# RimM and a 65-Residue Minibinder, Edit by Edit

The target is the ribosome maturation factor RimM from Bacteroidota.

Target sequence: METIPKNTCTKIGSIQKPHGINGDLSIRFQEQFYETLEKAGTIFLEIDGLLVPFFIAEEGVRFRTGDSAIVALEWVDSGEQARKLAGLSVYAKNDEIKNSENSLDLRMLEGFLLIDQRKNPIGTIGFIHDFSGNIVLEVNYHGKEIMIPFNEDFLISIDQGSKVLALNLPDGLLTLDDD

Starting binder: MTFREVAKLLTEFQREVREAAKNGDDDKRPRAIVSAAFRLFFAYLNDGPDPDDEVVEEFEDALNQ

Every structure here, and every gain, loss or neutral result, is a computed estimate and not a measurement.

## Round 1: S35I

The edit S35I, on the binder's helix 2, is computed to be unfavorable by a plain margin. S35 rests against the target's W75, and I35 still does. Isoleucine is larger and greasier than serine, but the contacts look alike and don't explain the drop. The reference stays as it was.

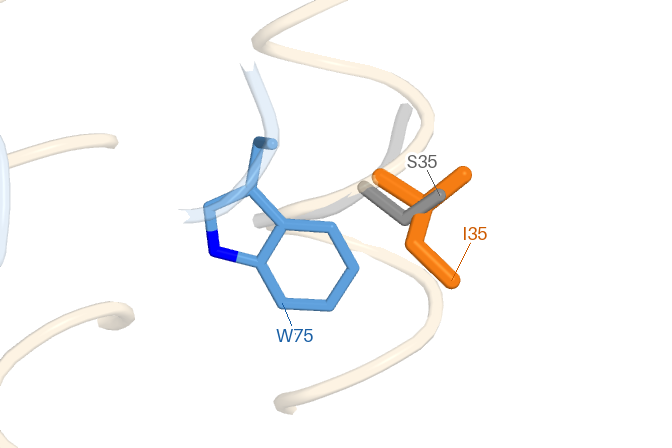
Close-up of S35I beside the target's W75, with the old side chain gray, the new one orange and the target blue. Only one of the repeated predictions is pictured each time, with dashes for its possible hydrogen bonds; the text counts only contacts that most of the models share.

## Round 2: R31Y

R31Y, also on helix 2, comes out plainly behind in the prediction. R31 only grazes the target's W75 in the reference, and Y31 isn't placed confidently enough to read its contacts. The edit trades a positive charge for an aromatic ring, but with so little contact to begin with, the cause stays open. The reference is unchanged.

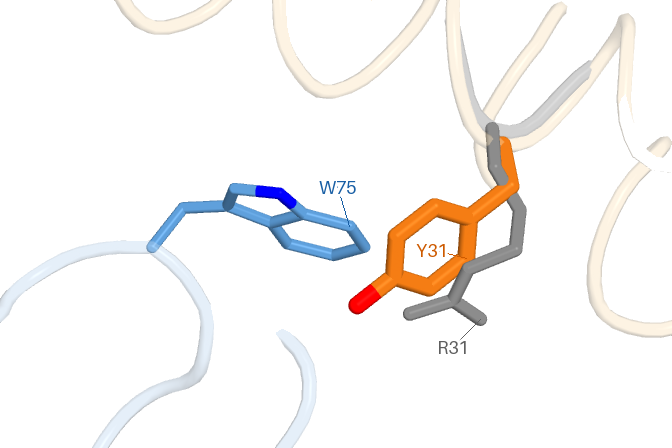
Close-up of R31Y near the target's W75.

## Round 3: R18S/S35M/N46D

This round joins R18S on helix 1 to S35M and N46D on helix 2, and the set is computed to be plainly unfavorable. In the reference, R18 lies along the target's F55, S35 touches W75, and N46 hydrogen-bonds to K84. None of the three new side chains gets a reliable placement. One possible factor is that serine is too short to cover F55 as arginine does, but the edits can't be separated. The reference stands.

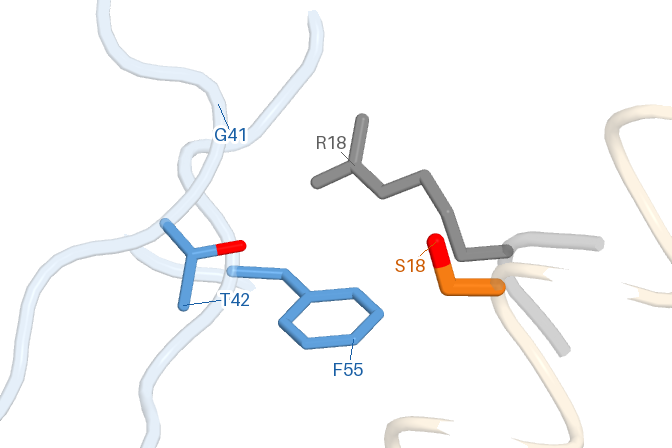
Close-up of R18S near the target's G41, T42 and F55.

## Round 4: R4L/F41N/F42L

R4L on helix 1 is combined with F41N and F42L on helix 2, and the design falls far behind in the prediction. R4 touches the target's L50. F41 sits among I47, V52, F54 and L85, while F42 covers Q81, K84 and L85. The model gives no trustworthy position for the replacements. A likely contributor is F41N, which sets a polar side chain where a ring had met mostly hydrophobic residues. The reference is kept.

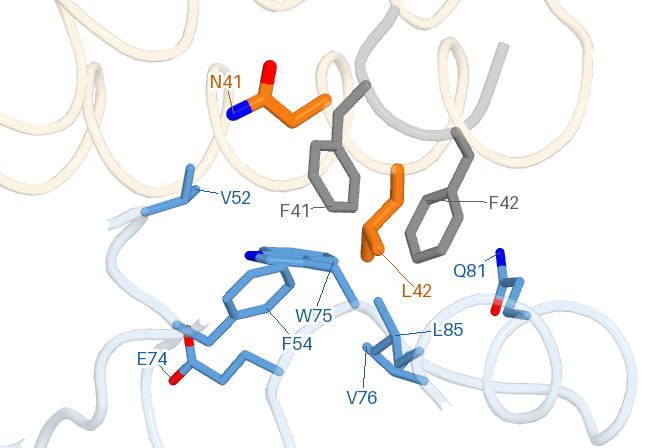
Close-up of F41N and F42L near the target's V52, F54, E74, W75, V76, Q81 and L85.

## Round 5: F38P

F38P, in helix 2, is computed to be strongly unfavorable. F38 lies against two aromatic residues of the target, F54 and W75, and the model can't place P38 with confidence. Proline lacks the aromatic ring and tends to disrupt helices, so the edit probably costs both contact and shape. The reference remains.

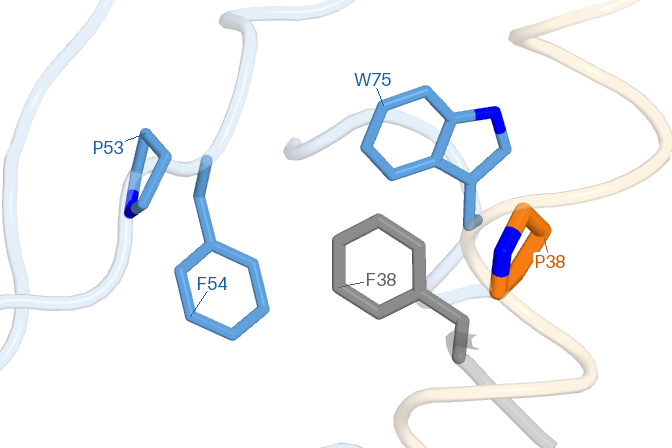
Close-up of F38P near the target's P53, F54 and W75.

## Round 6: K8E/L9Y/N46G

K8E and L9Y on helix 1 come with N46G on helix 2, and together they are computed to be favorable by a wide margin. E8 keeps K8's contacts with the target's M1 and E2. L9 has no steady contact, whereas Y9 reaches M1. G46 loses the hydrogen bond to K84, though F42's backbone now makes one there. Elsewhere, T11 meets T3 and R31 forms a salt bridge with E74.

The larger side chain at position 9 may help by adding contact at M1, but no single edit can claim the gain. All three are carried forward, and this design becomes the reference.

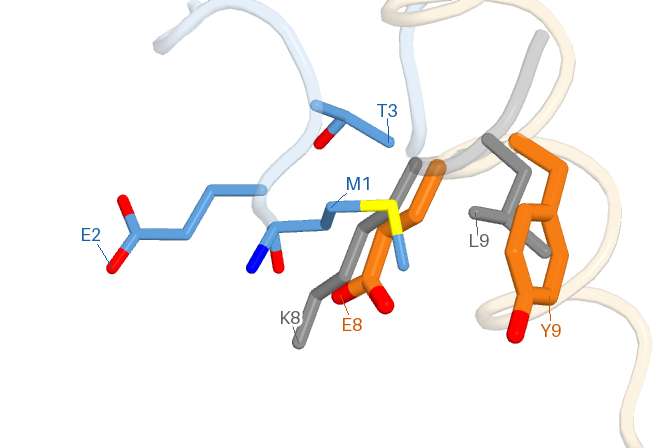
Close-up of K8E and L9Y near the target's M1, E2 and T3.

## Round 7: A7N/Q14I/R31Y

A7N and Q14I on helix 1 are tried with R31Y on helix 2, and the combination comes out far behind in the prediction. N7 adds a hydrogen bond to the backbone of the target's L51 and touches T3 and V52. I14 still meets P53 and F55 but gives up Q14's hydrogen bond to P53's backbone. Y31 keeps W75 and loses the salt bridge with E74.

Losing those two polar links may outweigh what N7 adds, though the edits aren't separated. The reference is unchanged.

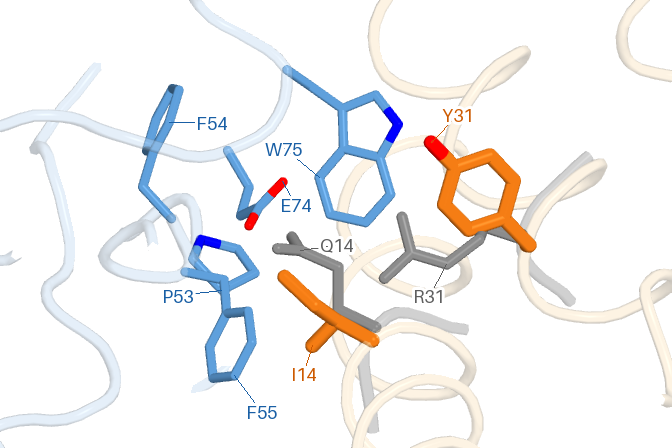
Close-up of Q14I and R31Y near the target's P53, F54, F55, E74 and W75.

## Round 8: L10M

L10M, on helix 1, is computed to be unfavorable by a wide margin. L10 lightly touches the target's V52 and P53, and M10 makes a firmer contact with V52. Other contacts disappear, though: T11 with T3, V17 with F55, and the salt bridge between R31 and E74. The local change doesn't explain the result, but those more distant losses may contribute. The reference stays.

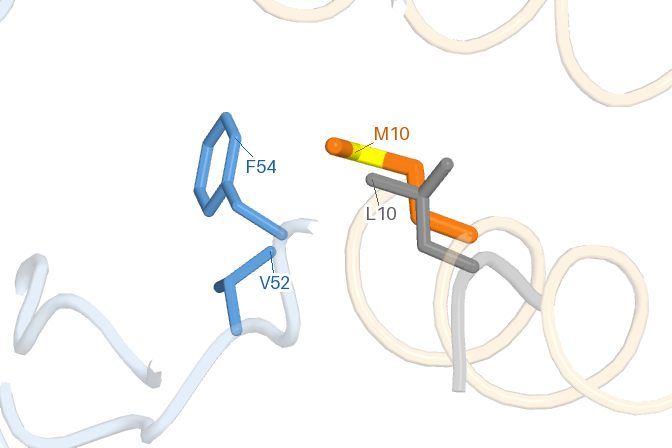
Close-up of L10M near the target's V52 and F54.

## Round 9: E8K/Y9K/R31H

E8K and Y9K on helix 1 join R31H on helix 2, and the prediction puts the design far behind. E8 rests on the target's M1 and E2, but K8 makes only slight contact with M1 and T3. K9 has no steady contact in place of Y9's hold on M1. H31 still meets W75 without the salt bridge to E74, and R18 loses its hydrogen bond to T42.

Replacing tyrosine's ring with a charged chain probably weakens the contact at M1, but the share of each edit is unknown. The reference holds.

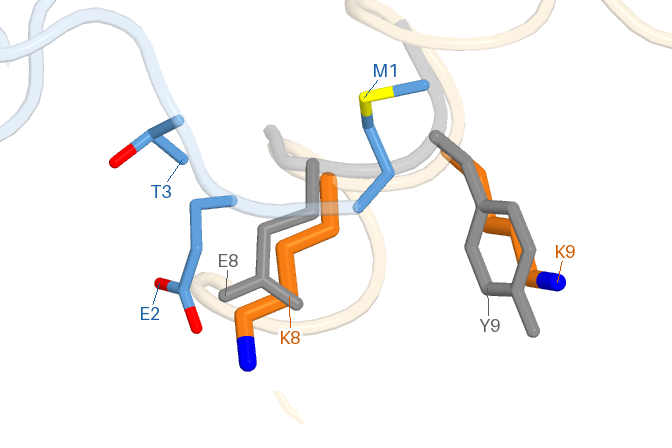
Close-up of E8K and Y9K near the target's M1, E2 and T3.

## Round 10: L10W/R18L/F42M

L10W and R18L on helix 1 are paired with F42M on helix 2, and the set is computed to be strongly unfavorable. W10 gains much: a hydrogen bond to the backbone of the target's P53, plus contact with P53, F54 and W75. L18 keeps F55 but loses R18's hydrogen bond to T42. M42 still covers Q81 and L85, while F42's contact with V76 goes. T11 lets go of T3 and I4, and R31 loses its salt bridge with E74.

The lost polar links may matter, since leucine can't replace arginine's charge, but the contacts don't settle the cause. The reference is kept.

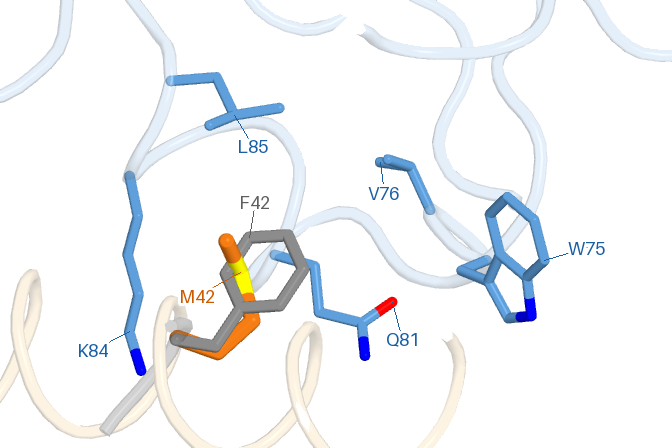
Close-up of F42M near the target's W75, V76, Q81, K84 and L85.

## Round 11: T11V

T11V, on helix 1, falls far behind in the prediction. T11 touches the target's T3 and I4, whereas V11 touches I4 and P53. E12 also loses its contact with M1. Valine is similar in size but lacks threonine's hydroxyl, which may suit T3 less well. That is a modest change for so large a drop. The reference remains.

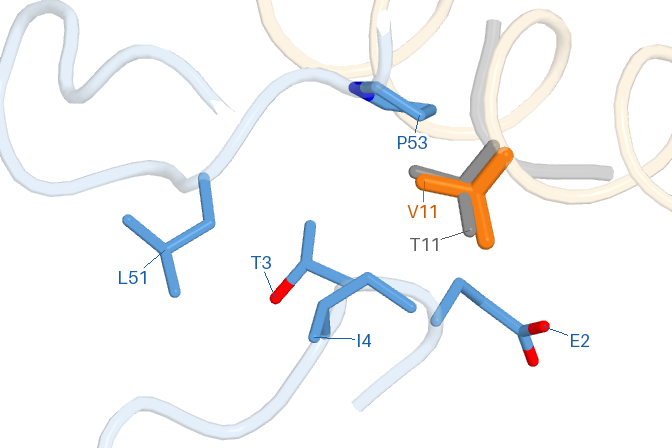
Close-up of T11V near the target's E2, T3, I4, L51 and P53.

## Round 12: F3Y

F3Y, near the start of helix 1, is computed to be strongly unfavorable. F3 sits against the target's I47 and L50, and Y3 keeps only I47. The edit adds just a hydroxyl, and that polar group is probably a poor match for two hydrophobic neighbors. The reference doesn't change.

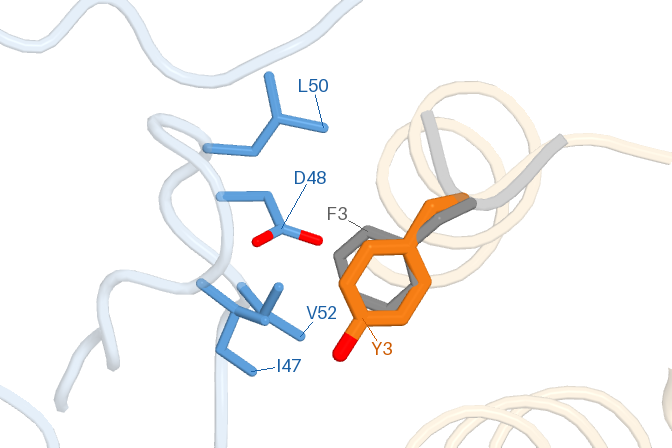
Close-up of F3Y near the target's I47, D48, L50 and V52.

## Round 13: T11N/R18N/R31Y

T11N and R18N on helix 1 are combined with R31Y on helix 2, and the design comes out far behind in the prediction. In the reference, T11 meets the target's T3 and I4, R18 bonds to T42 and covers F55, and R31 pairs with E74. No replacement is placed confidently. Two positive charges are gone, including the one facing acidic E74, which may be part of the cost. The reference stands.

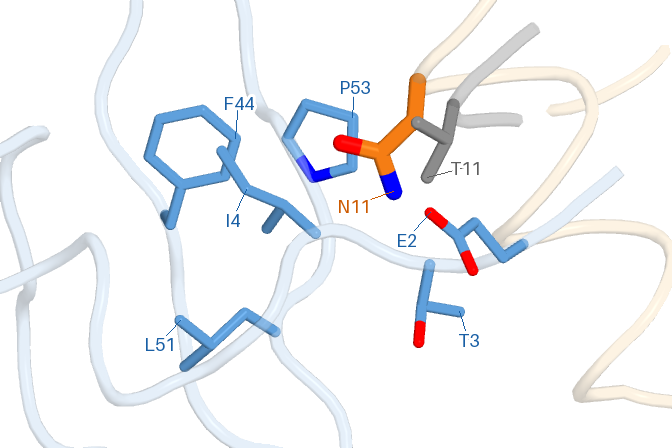
Close-up of T11N near the target's E2, T3, I4, F44, L51 and P53.

## Round 14: V34F

V34F, on helix 2, is computed to be plainly unfavorable. V34 touches the target's W75, and F34 touches P53 and F55 as well. Yet Q14's hydrogen bond moves from P53's backbone to T42, and F41 loses L85. The bulkier ring may gain its contacts at its neighbors' expense. The reference is retained.

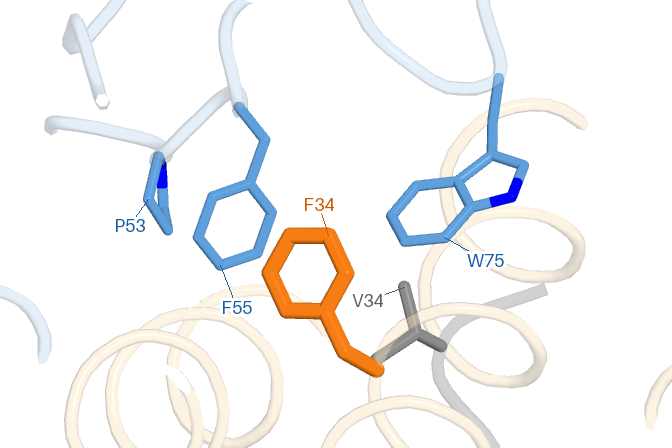
Close-up of V34F near the target's P53, F55 and W75.

## Round 15: A7V

A7V, on helix 1, comes out plainly ahead in the prediction. A7 only brushes the target's T3, L50 and V52, and V7 makes firm contact with all three. R18 also reaches G41 and L45 reaches I47, while T11 loses T3. Valine's extra bulk probably fills space beside hydrophobic L50 and V52. The edit is carried forward, giving a new reference.

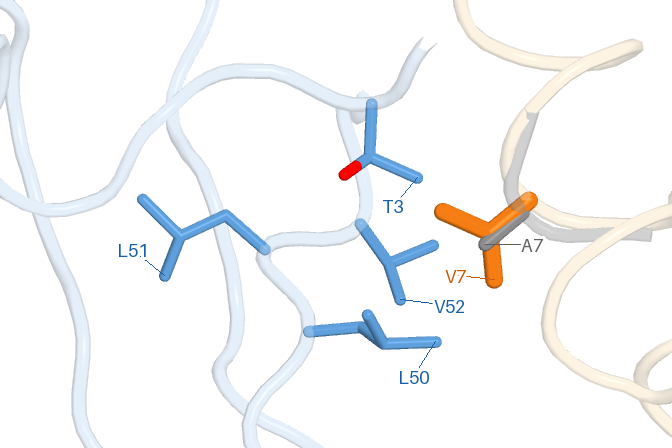
Close-up of A7V near the target's T3, L50, L51 and V52.

## Round 16: T11V

T11V returns, now alongside V7, and is computed to be neutral. V11 keeps T11's contact with the target's I4 and adds P53. R4 gains T3 as V7 loses it. In this reference T11 no longer touches T3, so there may be less to lose than in round 11. The reference stays, with T11 in place.

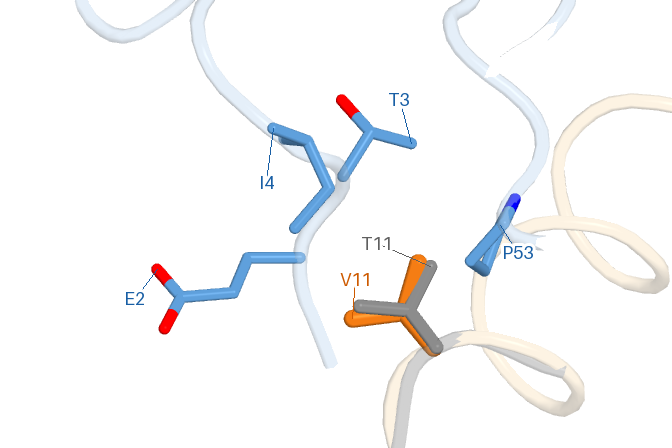
Close-up of T11V near the target's E2, T3, I4 and P53.

## Round 17: T2V/F3Y/V34F

T2V, just ahead of helix 1, joins F3Y on that helix and V34F on helix 2, and the set falls far behind in the prediction. Position 2 has no steady target contact before or after. Y3 keeps the target's L50 but loses I47. F34 adds F55 to W75, while Q14 and R18 lose their hydrogen bonds to P53's backbone and T42, and F41 loses L85. As in round 12, tyrosine's hydroxyl may sit poorly among hydrophobic residues, though three edits are mixed here. The reference is unchanged.

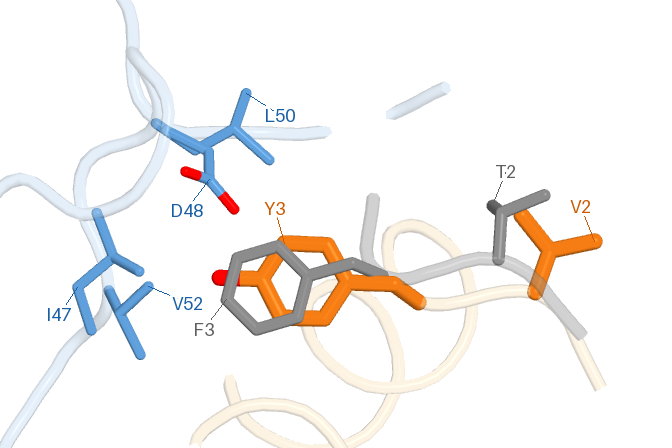
Close-up of T2V and F3Y near the target's I47, D48, L50 and V52.

## The overall best

The best design is the one from round 15, which carries A7V, K8E, L9Y and N46G. It is predicted to be far better than the starting binder.

Best binder: MTFREVVEYLTEFQREVREAAKNGDDDKRPRAIVSAAFRLFFAYLGDGPDPDDEVVEEFEDALNQ

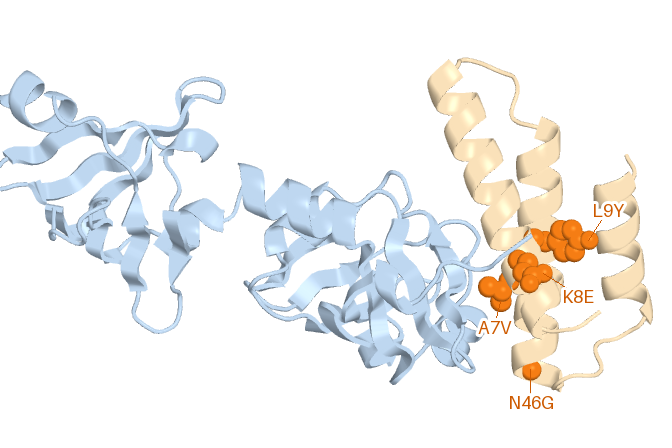
The whole complex, with the target pale blue, the binder pale orange and the side chains that differ from the start shown as orange spheres.

## What this target wants from a binder

The predictions favor two helices that set hydrophobic side chains against the target's I47, L50, V52, F54, W75 and L85. Phenylalanine does much of this work at binder positions 3, 38, 41 and 42. Tyrosine at 3 and proline at 38 each fail alone, while the evidence at 41 and 42 comes only from combined edits. Valine suits position 7, where it fills space that alanine leaves.

Bigger isn't always better. Phenylalanine at 34 gains contacts and still comes out behind, as does isoleucine at 35. Leucine at 10 is best left alone, since methionine there is costly in the prediction.

Around the hydrophobic center, polar side chains seem to help: Q14 at P53's backbone, R18 at T42 and G41, and R31 at E74. Every set that replaces one of them falls behind, but only R31Y was tried alone, before the salt bridge appeared. Near the target's M1, glutamate at 8 and tyrosine at 9 are favored as a pair, with their separate shares unknown, as is that of glycine at 46. Position 11 depends on its surroundings: valine is costly beside A7 and neutral beside V7.

The edits to avoid, then, are polar groups placed among the hydrophobic contacts, added bulk that disturbs neighbors, and the loss of charged or hydrogen-bonding side chains at the rim.